# Fitting a minibinder to the tail and loops of a bacterial cupin

An arginine ends the chain of the target, a bacterial cupin domain-containing protein. Long, flexible and positively charged, it lies at a site made mostly of loops, with several acidic residues and a short helical turn. The binder was a helical miniprotein of 72 residues.

Target: MPRQRQGMTCGKGQPWETSMTGRFTSSSEVRREALPWGTLAWFSSPADTGARSLVVLEVDLKPEAGHAFHKHPSQEEVIYVIEGEVEQWVDQEKRMLVPGDSAFIGPDVVHASFNAGKGDAKLLAILSPAIGEEGYELVDVEGVEPWASIR

Starting binder: SSERRVERALVERYRELVAEGKAKDYQDFTAAAYEMAAANRDVLSPEELRRVRRRARRRLVRDGVLKLAKLQ

This is the structural model for those sequences.
């Protein structure tokens, strides 16, 4: 029973559980990744915030462009439209989403989000669990049938 | 028509990129198609641009310039 006099944390027998604290992410300083079809803003990820479960991306879609057909083998995803009109695909079905609309996408389900409007579109992508340091797994299938030809 | 002109331009542009060794796969076609859409969005509607992309893709696949894959 040695630890009576030092800056003692709690007692014996239990491992201490270290809780993650929170952190703030400024939109002016968030890590942004430019792509031919738009921009990813990494608001939460293992690398950016220490997240273990939630990955949060703000996604800008250029007019007439989009994140073409892909999937995340082990992750659920919610797409929530912040601005503009989004042609959202889940598997082989599509729906036009407007600000305030959302889609849930199960693990390993192919999906895509396209900017259907004349201006910019913006959405929030929330994935769980976080995978690896970046926080997600991406399998690109846009060159694979039926998705290569469906749109 | 404007659709056919833009379709030919996309096909020719992608063929050029392949010939120059600057395009190798489907994602490179997608990038070229998005650039062409951005350049022509004041002339063609979104639906017309999608038709242009589909026709260009079909021609390039038919001609063996662009390859589609199946998961097997």
């Amino acid at each position: 029973m040695p630890r009576q006099r030092q800056g003692m944390t709690c007692g014996k027998g239990q491992p201490w559980e270290t809780s993650m604290t929170g952190r703030f992410t400024s939109s002016s300083e968030v890590r942004r990744e430019a792509l031919p079809w738009g921009t990813l803003a990494w608001f939460s990820s293992p690398a950016d915030t220490g997240a273990r479960s939630l990955v949060v991306l703000e996604v800008d879609l250029k007019p007439e462009a989009g994140h073409a057909f892909h999937k995340h083998p082990s992750q659920e995803e919610v797409i929530y439209v912040i601005e503009g009109e989004v042609e959202q695909w889940v598997d082989q079905e599509k729906r036009m989403l407007v600000p305030g609309d959302s889609a849930f996408i199960g693990p390993d389900v192919v999906h895509a989000s396209f900017n259907a409007g004349k201006g910019d579109a913006k959405l929030l992508a929330i994935l769980s669990p976080a995978i690896g340091e970046e926080g997600y797994e991406l399998v690109d299938v846009e060159g694979v049938e039926p998705w290569a030809s469906i749109r | 028509s404007s659709e056919r002109r833009v379709e030919r331009a996309l096909v020719e542009r992608y063929r050029e990129l392949v010939a120059e060794g600057k395009a190798k796969d489907y994602q490179d076609f997608t990038a070229a198609a998005y650039e062409m859409a951005a350049a022509n969005r004041d002339v063609l509607s979104p639906e017309e641009l999608r038709r242009v992309r589909r026709r260009a893709r079909r021609r390039l696949v038919r001609d063996g310039v662009l390859k589609l894959a199946k998961l097997q």

All structures and changes in binding described here were estimated by computation, and none has been checked by experiment.

In the starting model, the binder's second helix ran past the target's Pro36, Trp37, Ala65 and Glu142. Its third helix faced the target's Glu64 and terminal Arg151, and its closing loop lay along target residues 143 to 148. Each round edited the current lead, the best design up to that point, and was compared with it.

## The third helix and the closing loop

Round 1 made the edit R57Y in the binder's third helix, and the result was a large predicted loss. Arg57 had hydrogen-bonded to the backbone of the target's Ala148 and Arg151. With tyrosine, the binder could not be placed reliably on the target. Arginine's flexible chain ends in a group well suited to donating hydrogen bonds to backbone carbonyls, which a stiff ring with one hydroxyl probably could not imitate. The starting design remained the current lead.

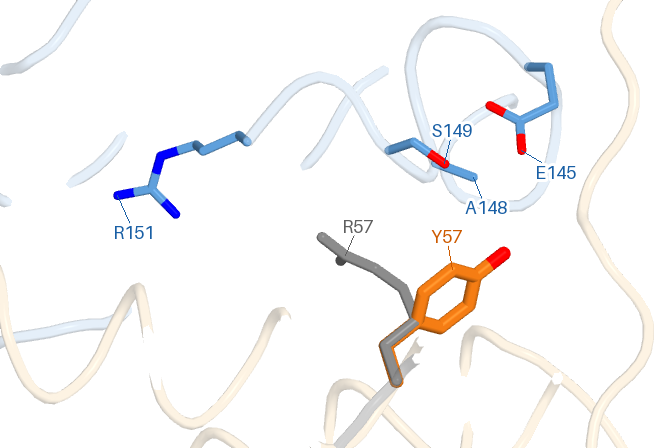
R57Y overlaid on the earlier design's pose, with the old side chain in gray, the new one in orange, and the target's Glu145, Ala148, Ser149 and Arg151 in blue. The close-ups each come from a single predicted structure, whose polar contacts are dashed; the text goes by what most predictions agree on, which may be fewer bonds.

Round 2 combined P46R in the third helix with A69E in the closing loop, and predicted binding became much stronger. Arg46 kept proline's contact with the target's Glu64 and added a hydrogen bond to the backbone of Ala116. Glu69 kept alanine's backbone-to-backbone hydrogen bond with the target's Gly143, formed another with Glu145 and rested against Val144. The binder's Arg50 also gained a salt bridge to the target's Glu87, though it came near the like-charged Lys94. The longer reach and the fuller backbone pairing could each have helped, but their shares cannot be separated. Both edits entered the current lead.

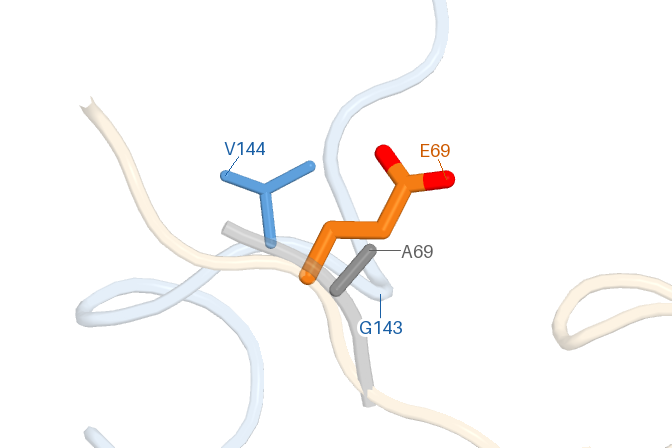
A69E beside the target's Gly143 and Val144.

## The helices facing Trp37, Glu64 and Ala148

In round 3, Y34F in the second helix left predicted binding essentially unchanged. Tyr34 had lain against the target's Trp37, Glu64, Ala65 and Gly66, hydrogen-bonding to the backbone of Gly66. Phenylalanine gave up that bond and the Glu64 contact, but kept the rest and touched Phe114. The ring therefore seemed to matter more than its hydroxyl. The current lead kept tyrosine.

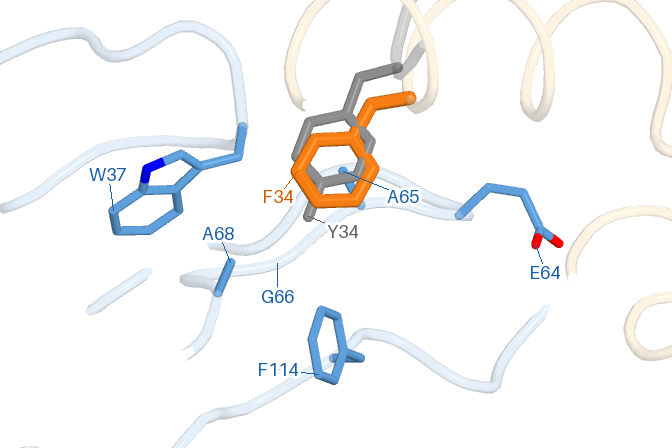
Y34F among the target's Trp37, Ala65, Gly66 and Phe114.

Round 4 tried R57Y again, now in the current lead, and predicted binding was far weaker. Arg57 had been hydrogen-bonded to the backbone of the target's Ala148, whereas the tyrosine variant had no dependable placement. The contacts added in round 2 apparently could not make up for this arginine, and the edit was dropped.

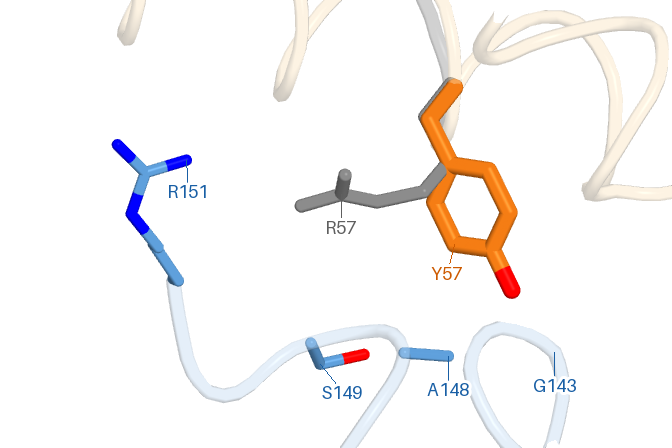
R57Y superimposed on the earlier design's pose, near the target's Ala148, Ser149 and Arg151.

Round 5 introduced A37K in the second helix and brought a large predicted loss. The binder's Ala37 had only grazed the target's Glu64. Lysine might seem a natural partner for that acid, but the model gave no trustworthy arrangement of the complex. Perhaps there was too little room for a long, charged side chain, although no contacts were available to confirm this. Alanine stayed.

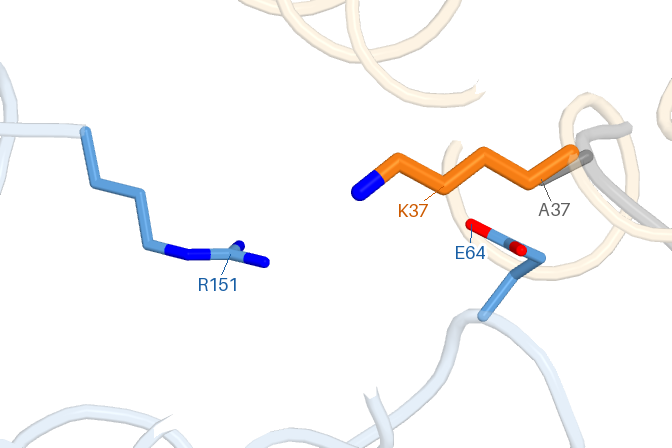
A37K with the target's Glu64 and Arg151.

## Around Ala148 and Pro36

With L68M in the closing loop, round 6 weakened predicted binding sharply. Leu68 had sat against the target's Gly143 and Ala148, and with methionine the binder's position became uncertain. Both side chains are hydrophobic, so the difference may lie in shape: leucine is compact and branched, while methionine is longer and more flexible. The edit was not kept.

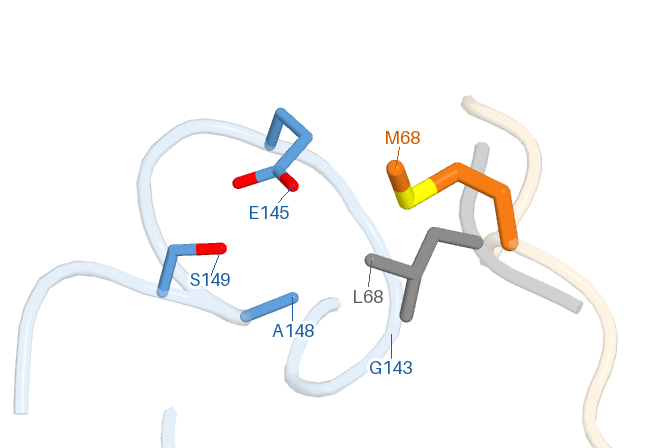
L68M laid over the earlier design's pose, by the target's Gly143, Glu145, Ala148 and Ser149.

Round 7 placed A31L in the second helix, for a predicted gain. Alanine and leucine both touched the target's Pro36, but the larger side chain plausibly covered more of its nonpolar ring. Elsewhere, the binder's Ala37 settled against the target's Glu64, while Leu49 lost touch with Glu64 and Gln27 with Asp140. A31L was carried into the current lead.

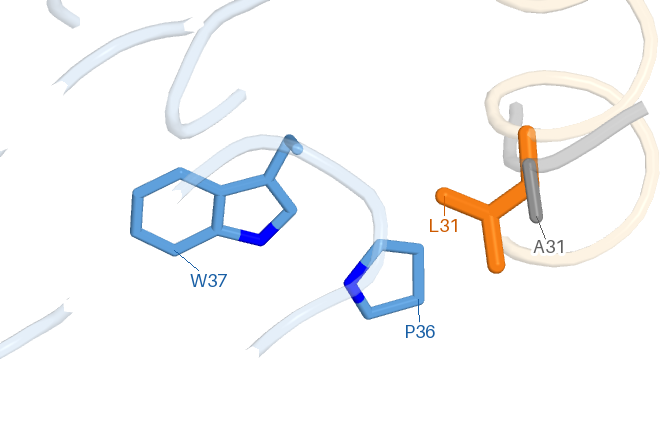
A31L next to the target's Pro36 and Trp37.

## The target's final residues

Round 8 tested R57V in the third helix, and predicted binding was weaker. Arg57 had leaned on the target's Ala148 and hydrogen-bonded to the backbone of Ala148 and Arg151. Valine made no lasting contact with the target. It is short and has no side-chain hydrogen-bond donor, so it presumably could not bridge the gap. Arginine was retained.

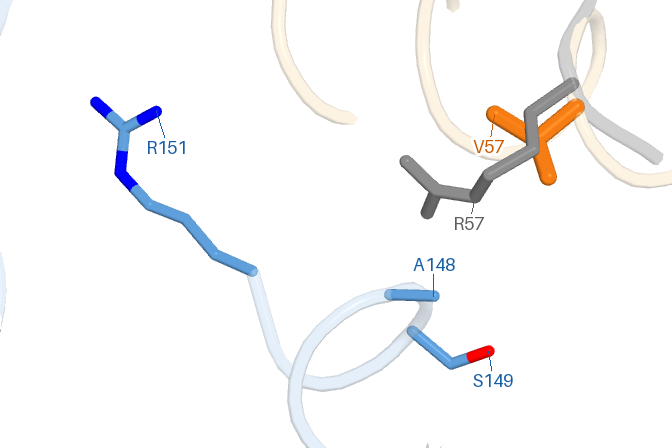
R57V opposite the target's Ala148, Ser149 and Arg151.

A predicted loss followed the closing-loop edit L68R in round 9. Arginine exchanged leucine's contact with the target's Ala148 for a salt bridge to Glu145 and a hydrogen bond to Ser149. Those looked attractive, but the binder also lost the hydrogen bond from Tyr26 to the Ala148 backbone, the backbone pairing of Glu69 with Glu145, and the contact of Leu71 with Trp147. As with methionine, a longer, unbranched side chain seemed to suit this spot less well. Leucine stayed.

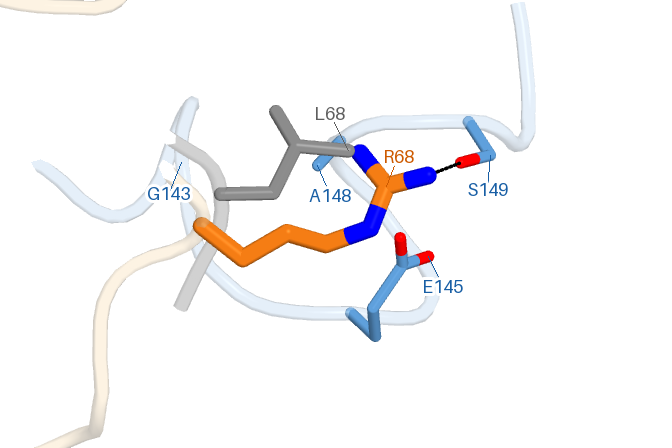
L68R among the target's Glu145, Ala148 and Ser149.

Round 10 made the third-helix edit R54W, with no appreciable change in predicted binding. Arg54 had rested against the target's Arg151, while tryptophan hydrogen-bonded to the backbone of Ser149. A few contacts elsewhere lapsed, including the binder's Leu68 with the target's Ala148, and Arg50 was no longer close to the like-charged Arg151. These changes may have cancelled out. The current lead was left as it was.

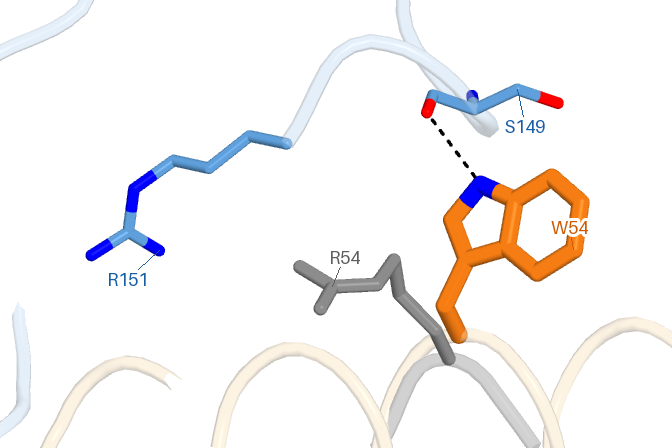
R54W near the target's Ser149 and Arg151.

## Pro36, the tail and the Trp37 patch

In round 11, L31I in the second helix left predicted binding about level. Isoleucine met the target's Pro36 just as leucine had, and no other contacts changed. Together with round 7, this suggested that nonpolar bulk mattered here more than the exact branching. Leucine was kept.

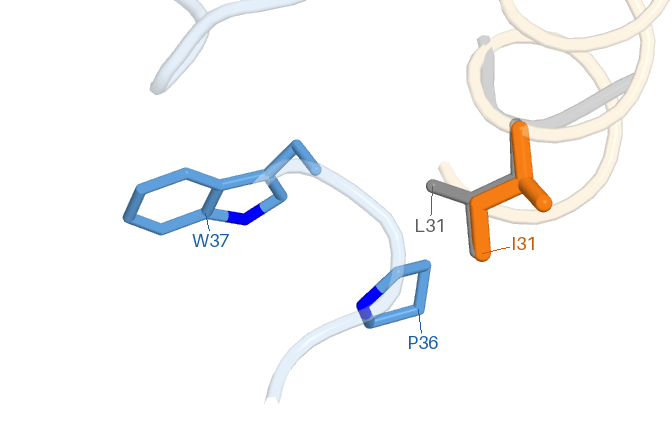
L31I beside the target's Pro36 and Trp37.

Round 12 paired R57L in the third helix with E69Y in the closing loop, and the predicted loss was large. Arg57 had bonded to the backbone of the target's Ala148 and Arg151, and Glu69 to that of Gly143 and Glu145. The variant could not be positioned with any certainty. Losing the arginine was a likely contributor, given the earlier edits at 57, but the effects could not be separated. Neither edit was adopted.

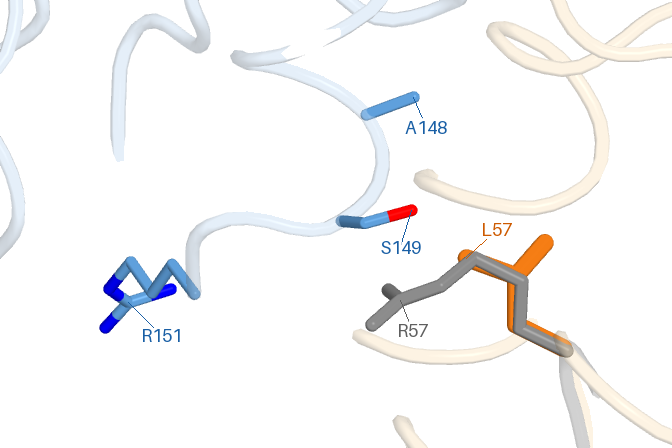
R57L overlaid on the earlier design's pose, facing the target's Ala148, Ser149 and Arg151.

Round 13 joined Y34F in the second helix to E69Y in the loop, and predicted binding weakened. Phe34 again lost the hydrogen bond to the target's Gly66 and reached Phe114. Tyr69 hydrogen-bonded to Asp140 and spread over Val141, Gly143 and Val144. It kept the backbone pairing with Gly143 but lost that with Glu145, and the binder's Leu68 and Leu71 left the target's Ala148 and Trp147, respectively. Since Y34F alone had been neutral in an earlier lead, a loop displaced by Tyr69 was the likelier cause. Both edits were discarded.

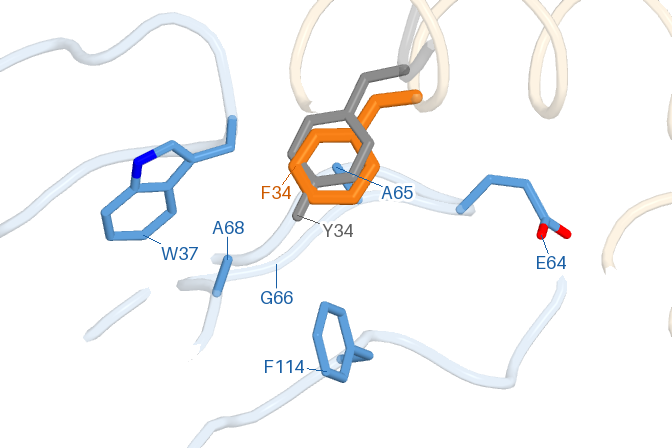
Y34F, shown from the paired variant, with the target's Trp37, Ala65, Gly66 and Phe114.

## Near Glu87, Trp147 and Glu64

Round 14 put R50M into the third helix, and predicted binding grew stronger. Arg50 had formed a salt bridge with the target's Glu87, but it also sat near the positive Lys94 and Arg151. Methionine lay against Arg151 without bringing a charge. The binder's Arg46 took over the bridge to Glu87 and itself came near Arg151, giving up a salt bridge to Glu64 and hydrogen bonds to the backbone of Ala116 and Gly117. Less crowding of positive charges probably contributed to the gain. R50M joined the current lead.

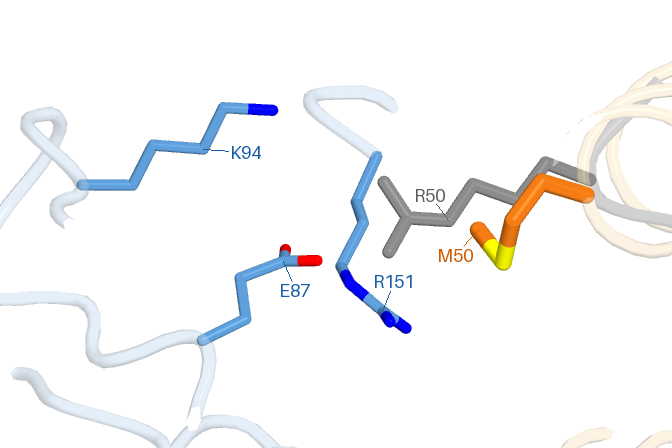
R50M among the target's Glu87, Lys94 and Arg151.

The closing-loop edit L71G in round 15 made little difference to predicted binding. Leu71 had touched the target's Val144 and Trp147, whereas glycine only brushed Val144 and Glu145. This near the end of the binder, the side chain may have been too mobile to contribute much. The current lead retained leucine.

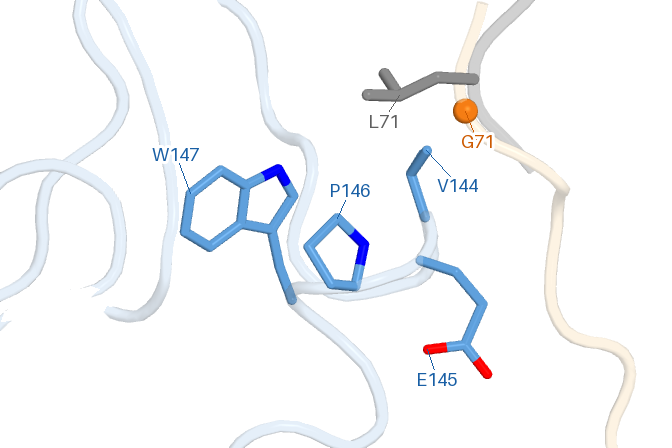
L71G by the target's Val144, Glu145 and Trp147.

Round 16 combined Y34A in the second helix with L49F in the third, and predicted binding fell steeply. Ala34 touched only the target's Ala65, losing tyrosine's contacts with Trp37 and Gly66. Phe49 did not maintain leucine's contact with Glu64, and the binder's Arg41 came away from Pro63 and Glu64. Removing the ring plausibly left a gap, but either edit could have done harm. Neither was kept.

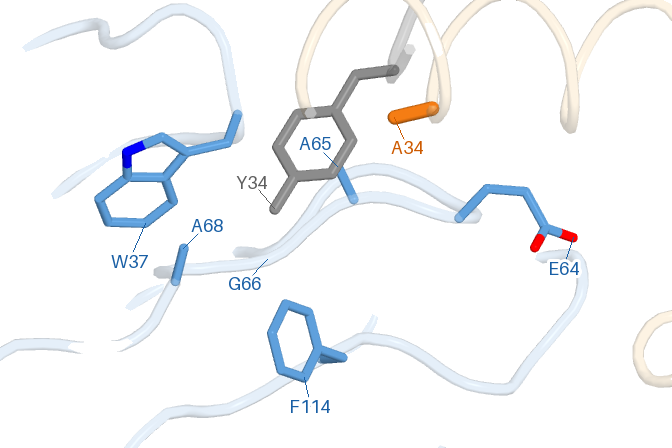
Y34A with the target's Trp37, Ala65, Gly66 and Phe114.

## The resulting interface

The best design overall came from round 14 and carried A31L, P46R, R50M and A69E. Its predicted binding was much stronger than that of the starting design, and its interface was modelled with confidence.

Final binder: SSERRVERALVERYRELVAEGKAKDYQDFTLAAYEMAAANRDVLSREELMRVRRRARRRLVRDGVLKLEKLQ

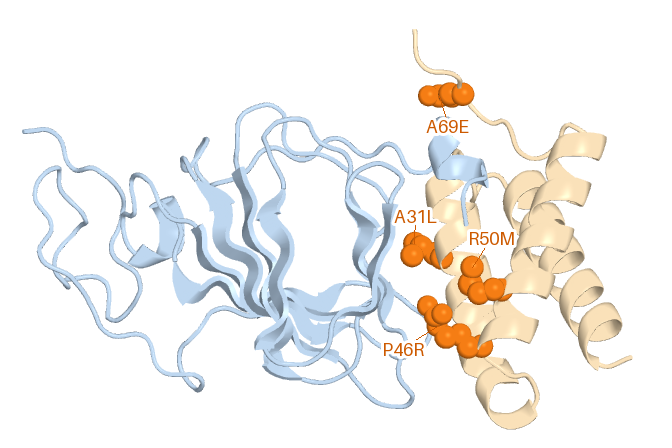
The whole final complex, with the target in pale blue, the binder in pale orange and the side chains that differ from the start as orange spheres.

The predictions favored a binder that gripped the backbone of the target's tail. Arginine at binder position 57 reached Ala148 and Arg151, and every variant lacking it fared worse. In the closing loop, leucine at 68 fitted against Ala148 better than methionine or arginine appeared to, and Glu69 paired its backbone with Gly143 and Glu145. That glutamate arrived together with Arg46, which finished in a salt bridge with the target's Glu87.

Along the helices, the predictions favored leucine or isoleucine at binder position 31 against the target's Pro36, an aromatic ring at 34 against Trp37, and uncharged methionine at 50 beside Arg151. The binder's Tyr26, Thr30 and Arg41 also formed hydrogen bonds but were never edited, while positions 54 and 71 tolerated the changes tried. The models argued against lysine at 37, against crowding positive charge near the target's Lys94 and Arg151, and against new side-chain contacts that came at the cost of the closing loop's backbone pairing.